Side-chain replacements in a minibinder against a bacterial CoA-binding domain-containing protein

The starting design was a helical minibinder of 91 residues: QKSVSEYLKELGKIEDFEILVKAIKNLMKILEDEDFEFDDAFDTQNHTYAFISLMQEKYKNDPKKAKILKQLAKKLKKVFEEKHGNYSSYE

Its target was a bacterial CoA-binding domain-containing protein, possibly one domain of it: MLSEETIYSFLNARSLAVFGVSRDPEKYGYKVYKTLKEKWLRVFAINPRADEVDGDPVYPNLHALPETPEAIVTVVPPEVTKQVVTDVLAAGIRKIWMQPGSEHEEAVRQAQESGATVVHGGPCIMVVAKTHLR

Predicted starting complex, target first:
Amino acid sequence: MLSEETIYSFLNARSLAVFGVSRDPEKYGYKVYKTLKEKWLRVFAINPRADEVDGDPVYPNLHALPETPEAIVTVVPPEVTKQVVTDVLAAGIRKIWMQPGSEHEEAVRQAQESGATVVHGGPCIMVVAKTHLR
Amino acid sequence: QKSVSEYLKELGKIEDFEILVKAIKNLMKILEDEDFEFDDAFDTQNHTYAFISLMQEKYKNDPKKAKILKQLAKKLKKVFEEKHGNYSSYE
Repeated sequence: MLSEETIYSFLNARSLAVFGVSRDPEKYGYKVYKTLKEKWLRVFAINPRADEVDGDPVYPNLHALPETPEAIVTVVPPEVTKQVVTDVLAAGIRKIWMQPGSEHEEAVRQAQESGATVVHGGPCIMVVAKTHLR
Repeated sequence: QKSVSEYLKELGKIEDFEILVKAIKNLMKILEDEDFEFDDAFDTQNHTYAFISLMQEKYKNDPKKAKILKQLAKKLKKVFEEKHGNYSSYE
């Protein structure tokens, strides 16, 4: 199981990018994004198929962001997570949260071997943020 | 007929742990049905995993219940991995 130290190290990040944000309020990616916006001052939404969510900009990829985020969250299929992690590590980002169902075994290994803080294997950031950040 | 997300809302109202476990197992049977089609398989998976994570947090201080939920979470992961649908769902 993941240590509390790993989780808290991620939660201390000052800015986040969320991969897989949806404009549809019934979709999981929307709910993740809105929850994180309540807890962090800087949360960027990334989705190649959308331009905005609730009036906030949605960026097509990591390189389109106005700044490099300290941490990222994936809410995308595992095969997409693999590519996302490659891009994220290349950009120097070392705090990665893979939502349950978004995990890719090779991506976890790759990120950990690069010295990244990786949350995977069950924790949902919406649950953790609501219970650990007030 | 009813979406998995809507079914999960009903499960969230269950306060009796034994009834909750039975309901989760019934959901697994529904998801394992060869004729059952996911409208949005990735979104269904994500909502289901988020629900299990919430239950694990709710019962984290009860070791017996926490162990049962951990086992159920592993079984659900296998169900979704074996029943992968369309992953075009994150918009």

All structures and binding effects described here were computed, and none was measured.

The binder lay against the target mainly through its third helix. Binder Asp40, Asp43 and His47 met the target's Glu26 to Lys31 stretch, where Asp40 formed a salt bridge with Lys27. Binder Phe42 rested on target Val75, Val76 and Pro77, and binder Ser53 hydrogen-bonded to the target backbone at Cys124. The binder's tail also reached the target. Each mutant was compared with the parent, the best design up to that point. Replaced residues are always the binder's.

1. Asp43 went to Asn and Glu91 to Gln. Asp43 had lain against target Lys27 and hydrogen-bonded to the Tyr28 backbone, while Glu91 touched target Arg49. After these replacements, the predicted affinity was lower, and the mutant could not be placed reliably. Each removed a negative charge beside a positive target residue, which may have cost attraction.

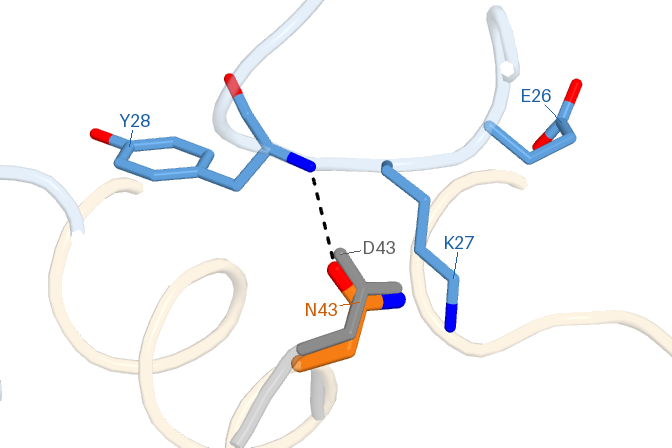
Asp43 to Asn near target Glu26, Lys27 and Tyr28, with the old side chain gray, the new one orange and target residues blue. These views use one predicted model apiece and draw its polar contacts as dashes; the text counts only contacts that most of the models share.

2. Asn46, which touched target Tyr28, went to Leu. Tyr90, a tail residue contacting target Gly20, Asn47, Val76 and Pro77, went to Asn. Against the parent, this mutant was predicted to be better, and it became the new parent. Leu46 reached target Gly101 as well as Tyr28. Asn90 made no lasting contact, and binder Gln45 lost its hydrogen bond to the Gly101 backbone. A nonpolar side chain beside the aromatic ring plausibly outweighed those losses, though the replacements were not separated.

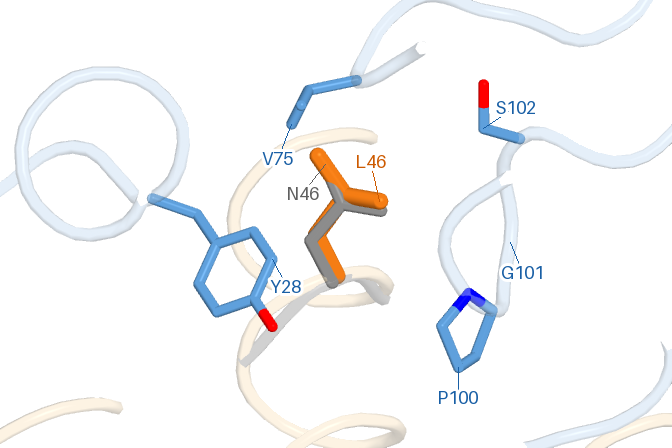
Asn46 to Leu near target Tyr28, Pro100 and Gly101.

3. Ser5 went to Gln, Leu46 to Ile and Tyr49 to Ser. Ser5 had hydrogen-bonded to target Lys31, Leu46 had touched Tyr28 and Gly101, and Tyr49 had covered Pro100 and Gly101. The modelled complex seemed more loosely bound. Gln5 added a hydrogen bond to the target's Glu26 backbone, but Ile46 traded Gly101 for Val75, and Ser49 kept only Pro100. Poorer nonpolar cover of this target loop may have outweighed the new polar contacts.

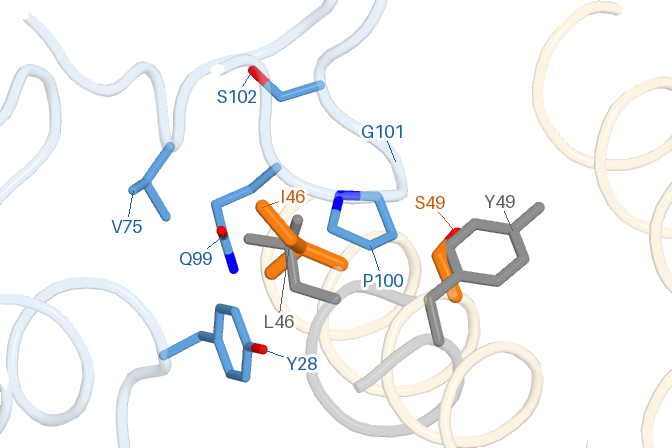
Leu46 to Ile and Tyr49 to Ser near target Tyr28, Val75, Pro100 and Gly101.

4. Phe42, on target Val75, Val76 and Pro77, went to Gln, and Glu57, against target Val127, went to Thr. The predicted affinity fell steeply, and no dependable binding position emerged. A polar amide probably substituted poorly for a ring on this nonpolar patch, although the shorter Thr57 may also have contributed.

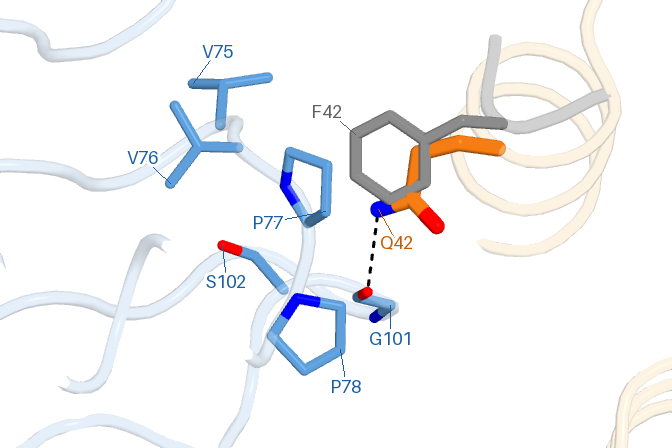
Phe42 to Gln near target Val75, Val76 and Pro77.

5. Phe42 went to Ile and His47 to Tyr. Phe42 had covered the same patch, while His47 had touched target Lys27 and Tyr28 and hydrogen-bonded to Lys31 and the Glu26 backbone. The prediction was far worse than for the parent, and the placement was uncertain. Ile lacks the flat face of Phe, and Tyr probably could not reproduce the histidine's hydrogen bonds.

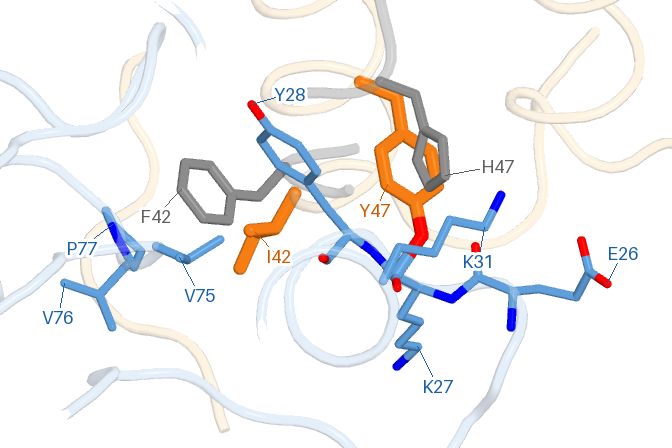
His47 to Tyr and Phe42 to Ile near target Glu26, Lys31, Val76 and Pro77.

6. Phe42 went to Ile, Asp43 to Gln and His47 to Met, altering both the ring on target Pro77 and the polar pair along Glu26 to Tyr28. The modelled complex seemed far looser and had no trustworthy arrangement. Losing a ring, a charge and the histidine's hydrogen bonds together left the cause unresolved.

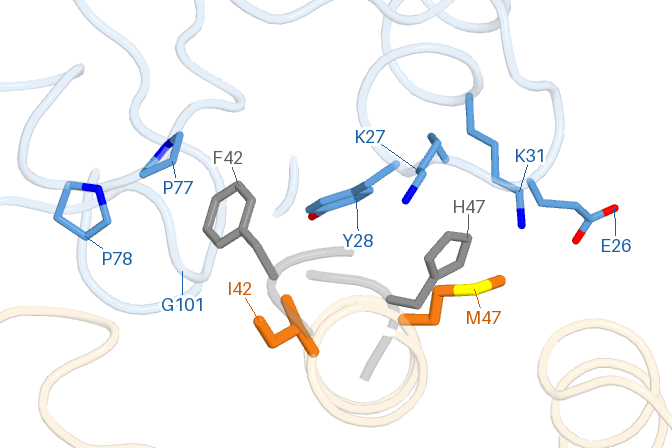
Phe42 to Ile and His47 to Met near target Lys27, Tyr28, Lys31 and Pro77.

7. Phe42, on the target's valine and proline patch, went to Tyr, and Leu46, between target Tyr28 and Gly101, went to Val. Predicted affinity was much lower, with no reliable docking. The added hydroxyl may have lacked room or a partner, and Val may have been too short to span the gap.

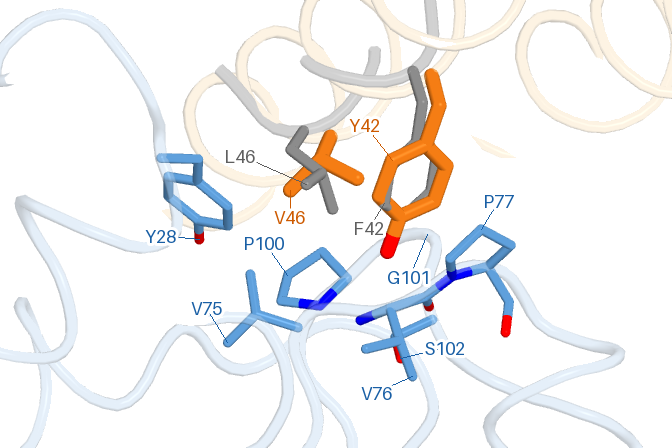
Phe42 to Tyr and Leu46 to Val near target Tyr28, Val76, Pro77 and Gly101.

8. Leu46 went to Ile, Ala50 to Met and Leu54 to Met. The first two had touched target Tyr28, and Leu54 had touched Val127. The mutant was computed to be far worse, and its position on the target was unclear. Ile46 had still allowed docking in mutant 3, so suspicion fell on the methionines, especially the added bulk at position 50.

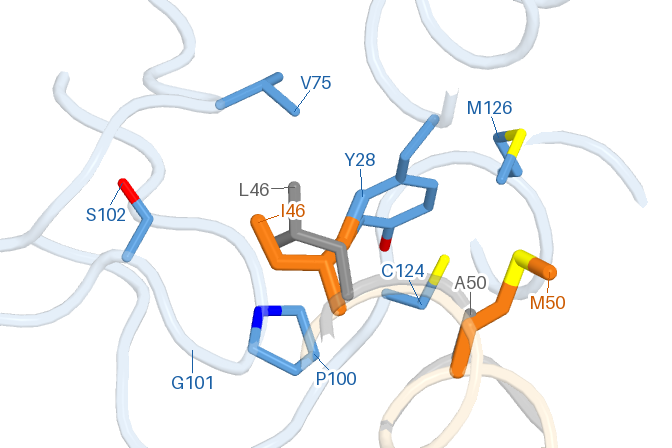
Leu46 to Ile and Ala50 to Met near target Tyr28, Gly101 and Cys124.

9. Thr48 went to Ile, Tyr49 to Leu and Glu91 to Gln. In the parent, only Tyr49 touched the target, at Pro100 and Gly101. The modelled complex seemed far more tightly bound, and the mutant became the parent. Leu49 kept Pro100, while Ile48 and Gln91 stayed clear of the target. Binder Phe38 gained target Pro77, binder Lys77 formed a salt bridge with target Glu103, and binder Glu6 no longer sat near the like-charged target Glu26. Binder Phe42 gave up target Val75. The smaller Leu may have let the binder settle differently, but no replacement could be credited alone.

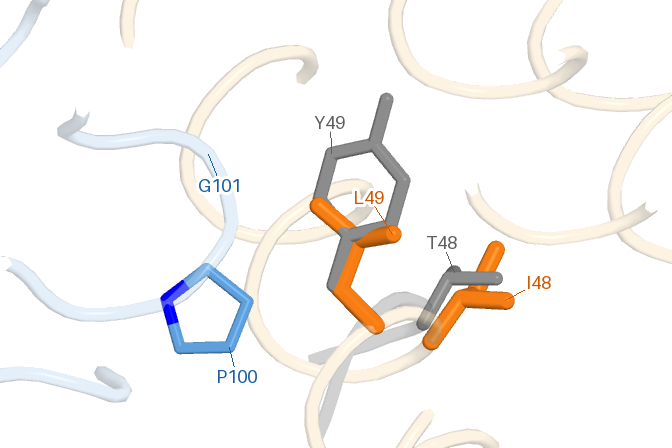
Tyr49 to Leu and Thr48 to Ile, shown with target Pro100 and Gly101.

10. Asp43, at target Lys27 and the Tyr28 backbone, went to Ser, and Leu54, on target Val127, went to Phe. The predicted affinity dropped sharply, and no credible complex formed. Ser lacks the charge and reach of Asp, and the bulky Phe may have held the helix off the target.

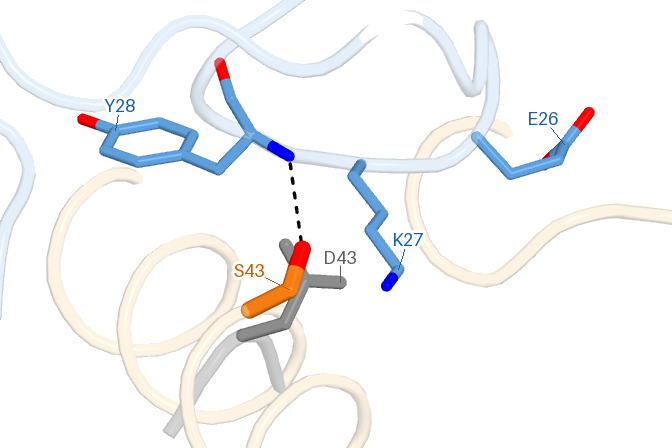
Asp43 to Ser near target Glu26, Lys27 and Tyr28.

11. Phe42, now touching target Val76, Pro77 and Gly101, went to Asn, and Leu49, on target Pro100, went to Lys. Relative to the parent, the prediction was far worse, without a settled binding position. Both replacements put polar groups on largely nonpolar surface, a likely source of the loss.

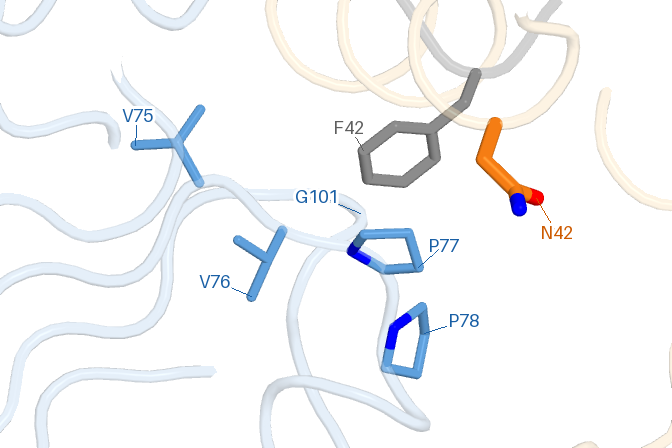
Phe42 to Asn near target Val76, Pro77 and Gly101.

12. Ala50, against target Tyr28, went to Gly, and Leu54, against target Val127, went to Ala. The modelled complex seemed tighter, and this mutant was carried forward as the parent. Gly50 only grazed target Tyr28, Cys124 and Val127, and Ala54 just brushed Val127, while binder Lys77 gained contact with target Gly101. Trimming this face probably let the helix seat more comfortably, consistent with the setbacks from bulky residues in mutants 8 and 10.

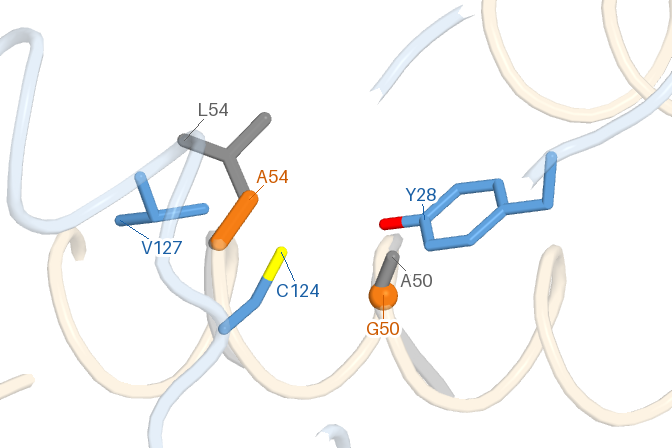
Ala50 to Gly and Leu54 to Ala near target Tyr28, Cys124 and Val127.

13. Phe38 went to Tyr, Leu49 to Val and Ser88 to Glu. They had touched target Pro77, Pro100 and Glu79, respectively. Predicted affinity was much lower. Tyr38 and Val49 kept their prolines, but Glu88 left Glu79, perhaps through charge repulsion. Binder Lys77 also lost both target Gly101 and its salt bridge to Glu103.

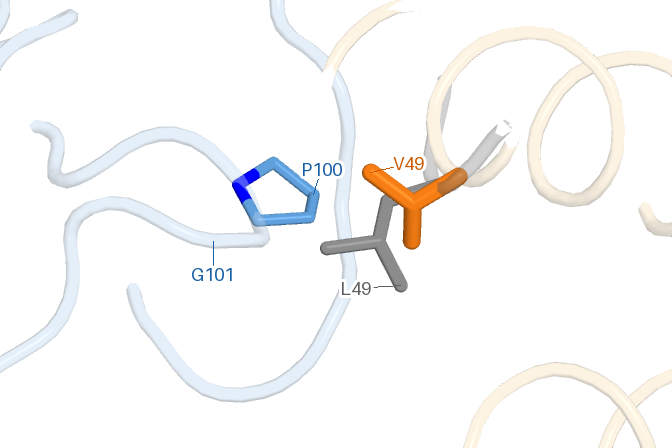
Leu49 to Val near target Pro100 and Gly101.

14. Leu49, on target Pro100, went to Ile, and Tyr87, by now without a steady target contact, went to Arg. The computed result was far worse than the parent's. Ile49 still touched Pro100, Arg87 found no partner, and binder Lys77 slipped off target Gly101. Like Val, Ile branches close to the backbone and may have fitted poorly, but the contacts did not explain so large a loss.

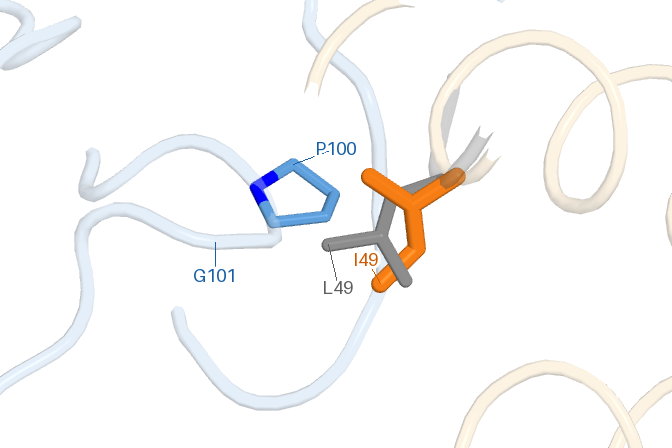
Leu49 to Ile near target Pro100 and Gly101.

15. Asp43, at target Lys27 and Tyr28, went to Asn, and Lys77, which touched target Gly101 and paired with Glu103, went to Gln. The modelled complex seemed looser. Asn43 preserved the old contacts, and Gln77 kept only a hydrogen bond to Glu103. Binder His47 lost its hydrogen bonds to target Glu26 and Lys31, and binder Phe42 lost Gly101. Neutral amides apparently could not match the charged residues, though either could have been responsible.

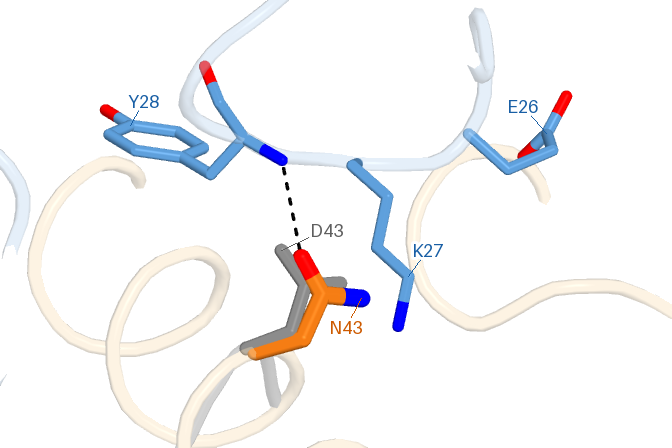
Asp43 to Asn near target Glu26, Lys27 and Tyr28.

16. Phe38, on target Pro77, went to Tyr, and Leu49, on target Pro100, went to Lys. The predicted affinity was lower. Tyr38 held Pro77, Lys49 lay along Pro100 and Gly101, and binder Gln45 regained its hydrogen bond to that loop. However, binder Phe42 and Lys77 lost Gly101, and His47 lost its bond to target Lys31, suggesting a shifted helix. Since Lys49 allowed docking here, Asn42 was the likelier culprit in mutant 11.

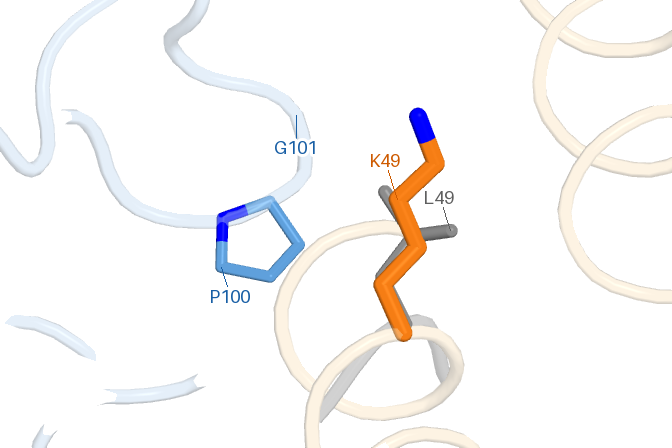
Leu49 to Lys near target Pro100 and Gly101.

17. Gly50, which skimmed target Tyr28, Cys124 and Val127, went to Gln, and Asn86, with no lasting contact, went to Arg. The mutant was predicted to be far worse. Gln50 pressed on Tyr28, and Arg86 remained free. Binder Phe38 lost target Pro77, while binder Phe42 and Lys77 lost Gly101. The longer side chain probably wedged the helix away.

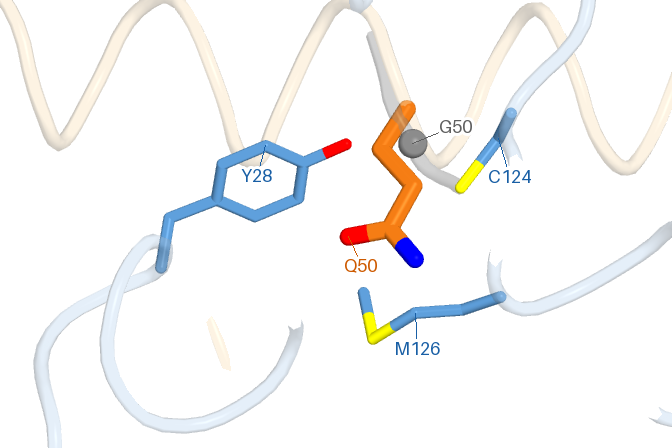
Gly50 to Gln near target Tyr28, Cys124 and Met126.

18. Asp39 went to Pro and Tyr87 to Thr, neither having held a steady target contact. The modelled complex seemed far more loosely bound. The new residues stayed off the target too, but binder Phe38 lost target Pro77, Phe42 traded Gly101 for Val75, and Lys77 lost Gly101. Proline may have distorted the start of the third helix. Tyr87, also replaced in mutant 14, may have had a structural role.

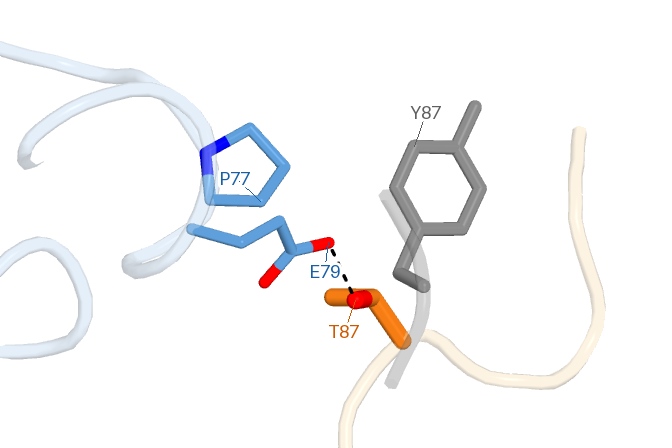
Tyr87 to Thr, shown with target Pro77 and Glu79.

19. Leu46 went back to Asn, Phe51 to Asp and Gly85 to Lys. Only Leu46 had touched the target, at Tyr28 and Gly101. The predicted affinity was lower. Asn46 kept just Tyr28, and Asp51 and Lys85 made no lasting contact. Binder Ser5 lost its bond to target Lys31, and binder Lys77 lost Gly101. This agreed with a preference for Leu46, although Asp51 could also have disturbed the binder's own packing.

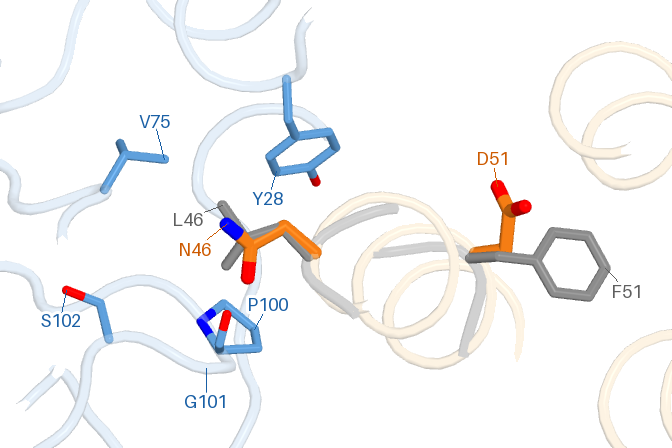
Leu46 to Asn and Phe51 to Asp, shown with target Tyr28, Pro100 and Gly101.

The best design was mutant 12, which had a confidently modelled interface and was predicted to bind far better than the start. It carried Asn46 to Leu, Thr48 to Ile, Tyr49 to Leu, Ala50 to Gly, Leu54 to Ala, Tyr90 to Asn and Glu91 to Gln.

Its sequence was: QKSVSEYLKELGKIEDFEILVKAIKNLMKILEDEDFEFDDAFDTQLHILGFISAMQEKYKNDPKKAKILKQLAKKLKKVFEEKHGNYSSNQ

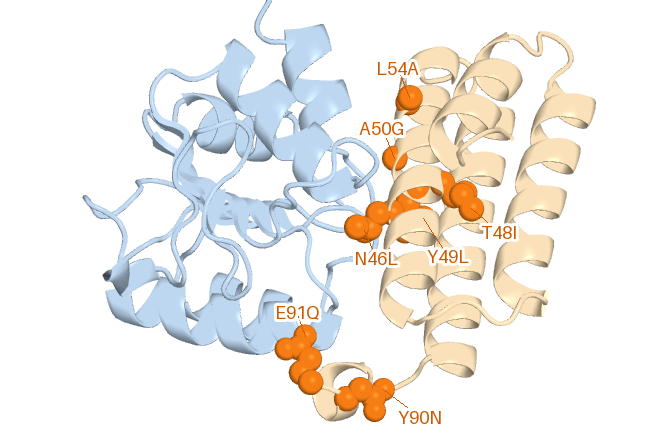
The whole final complex, with the target pale blue, the binder pale orange and side chains differing from the start as orange spheres.

Because replacements always came in groups, preferences at single positions remain inferences. The predictions favored a helix with nonpolar anchors: Phe38 and Phe42 at target Pro77, Leu46 between target Tyr28 and Gly101, and Leu49 on target Pro100. Around these, they favored matched polar partners: Asp40 and Asp43 at target Lys27, His47 bonding to target Glu26 and Lys31, and Lys77 opposite target Glu103. Binder Ser53, bonded to the target backbone at Gly122 and Cys124, and Glu57, on target Val127 and Thr131, held the far end. Very small residues were preferred at binder positions 50 and 54. The predictions argued against bulk there, against replacing Phe42 or His47, against Val, Ile or polar residues at 46 and 49, against neutralizing Asp43 or Lys77, and against an acid facing target Glu79.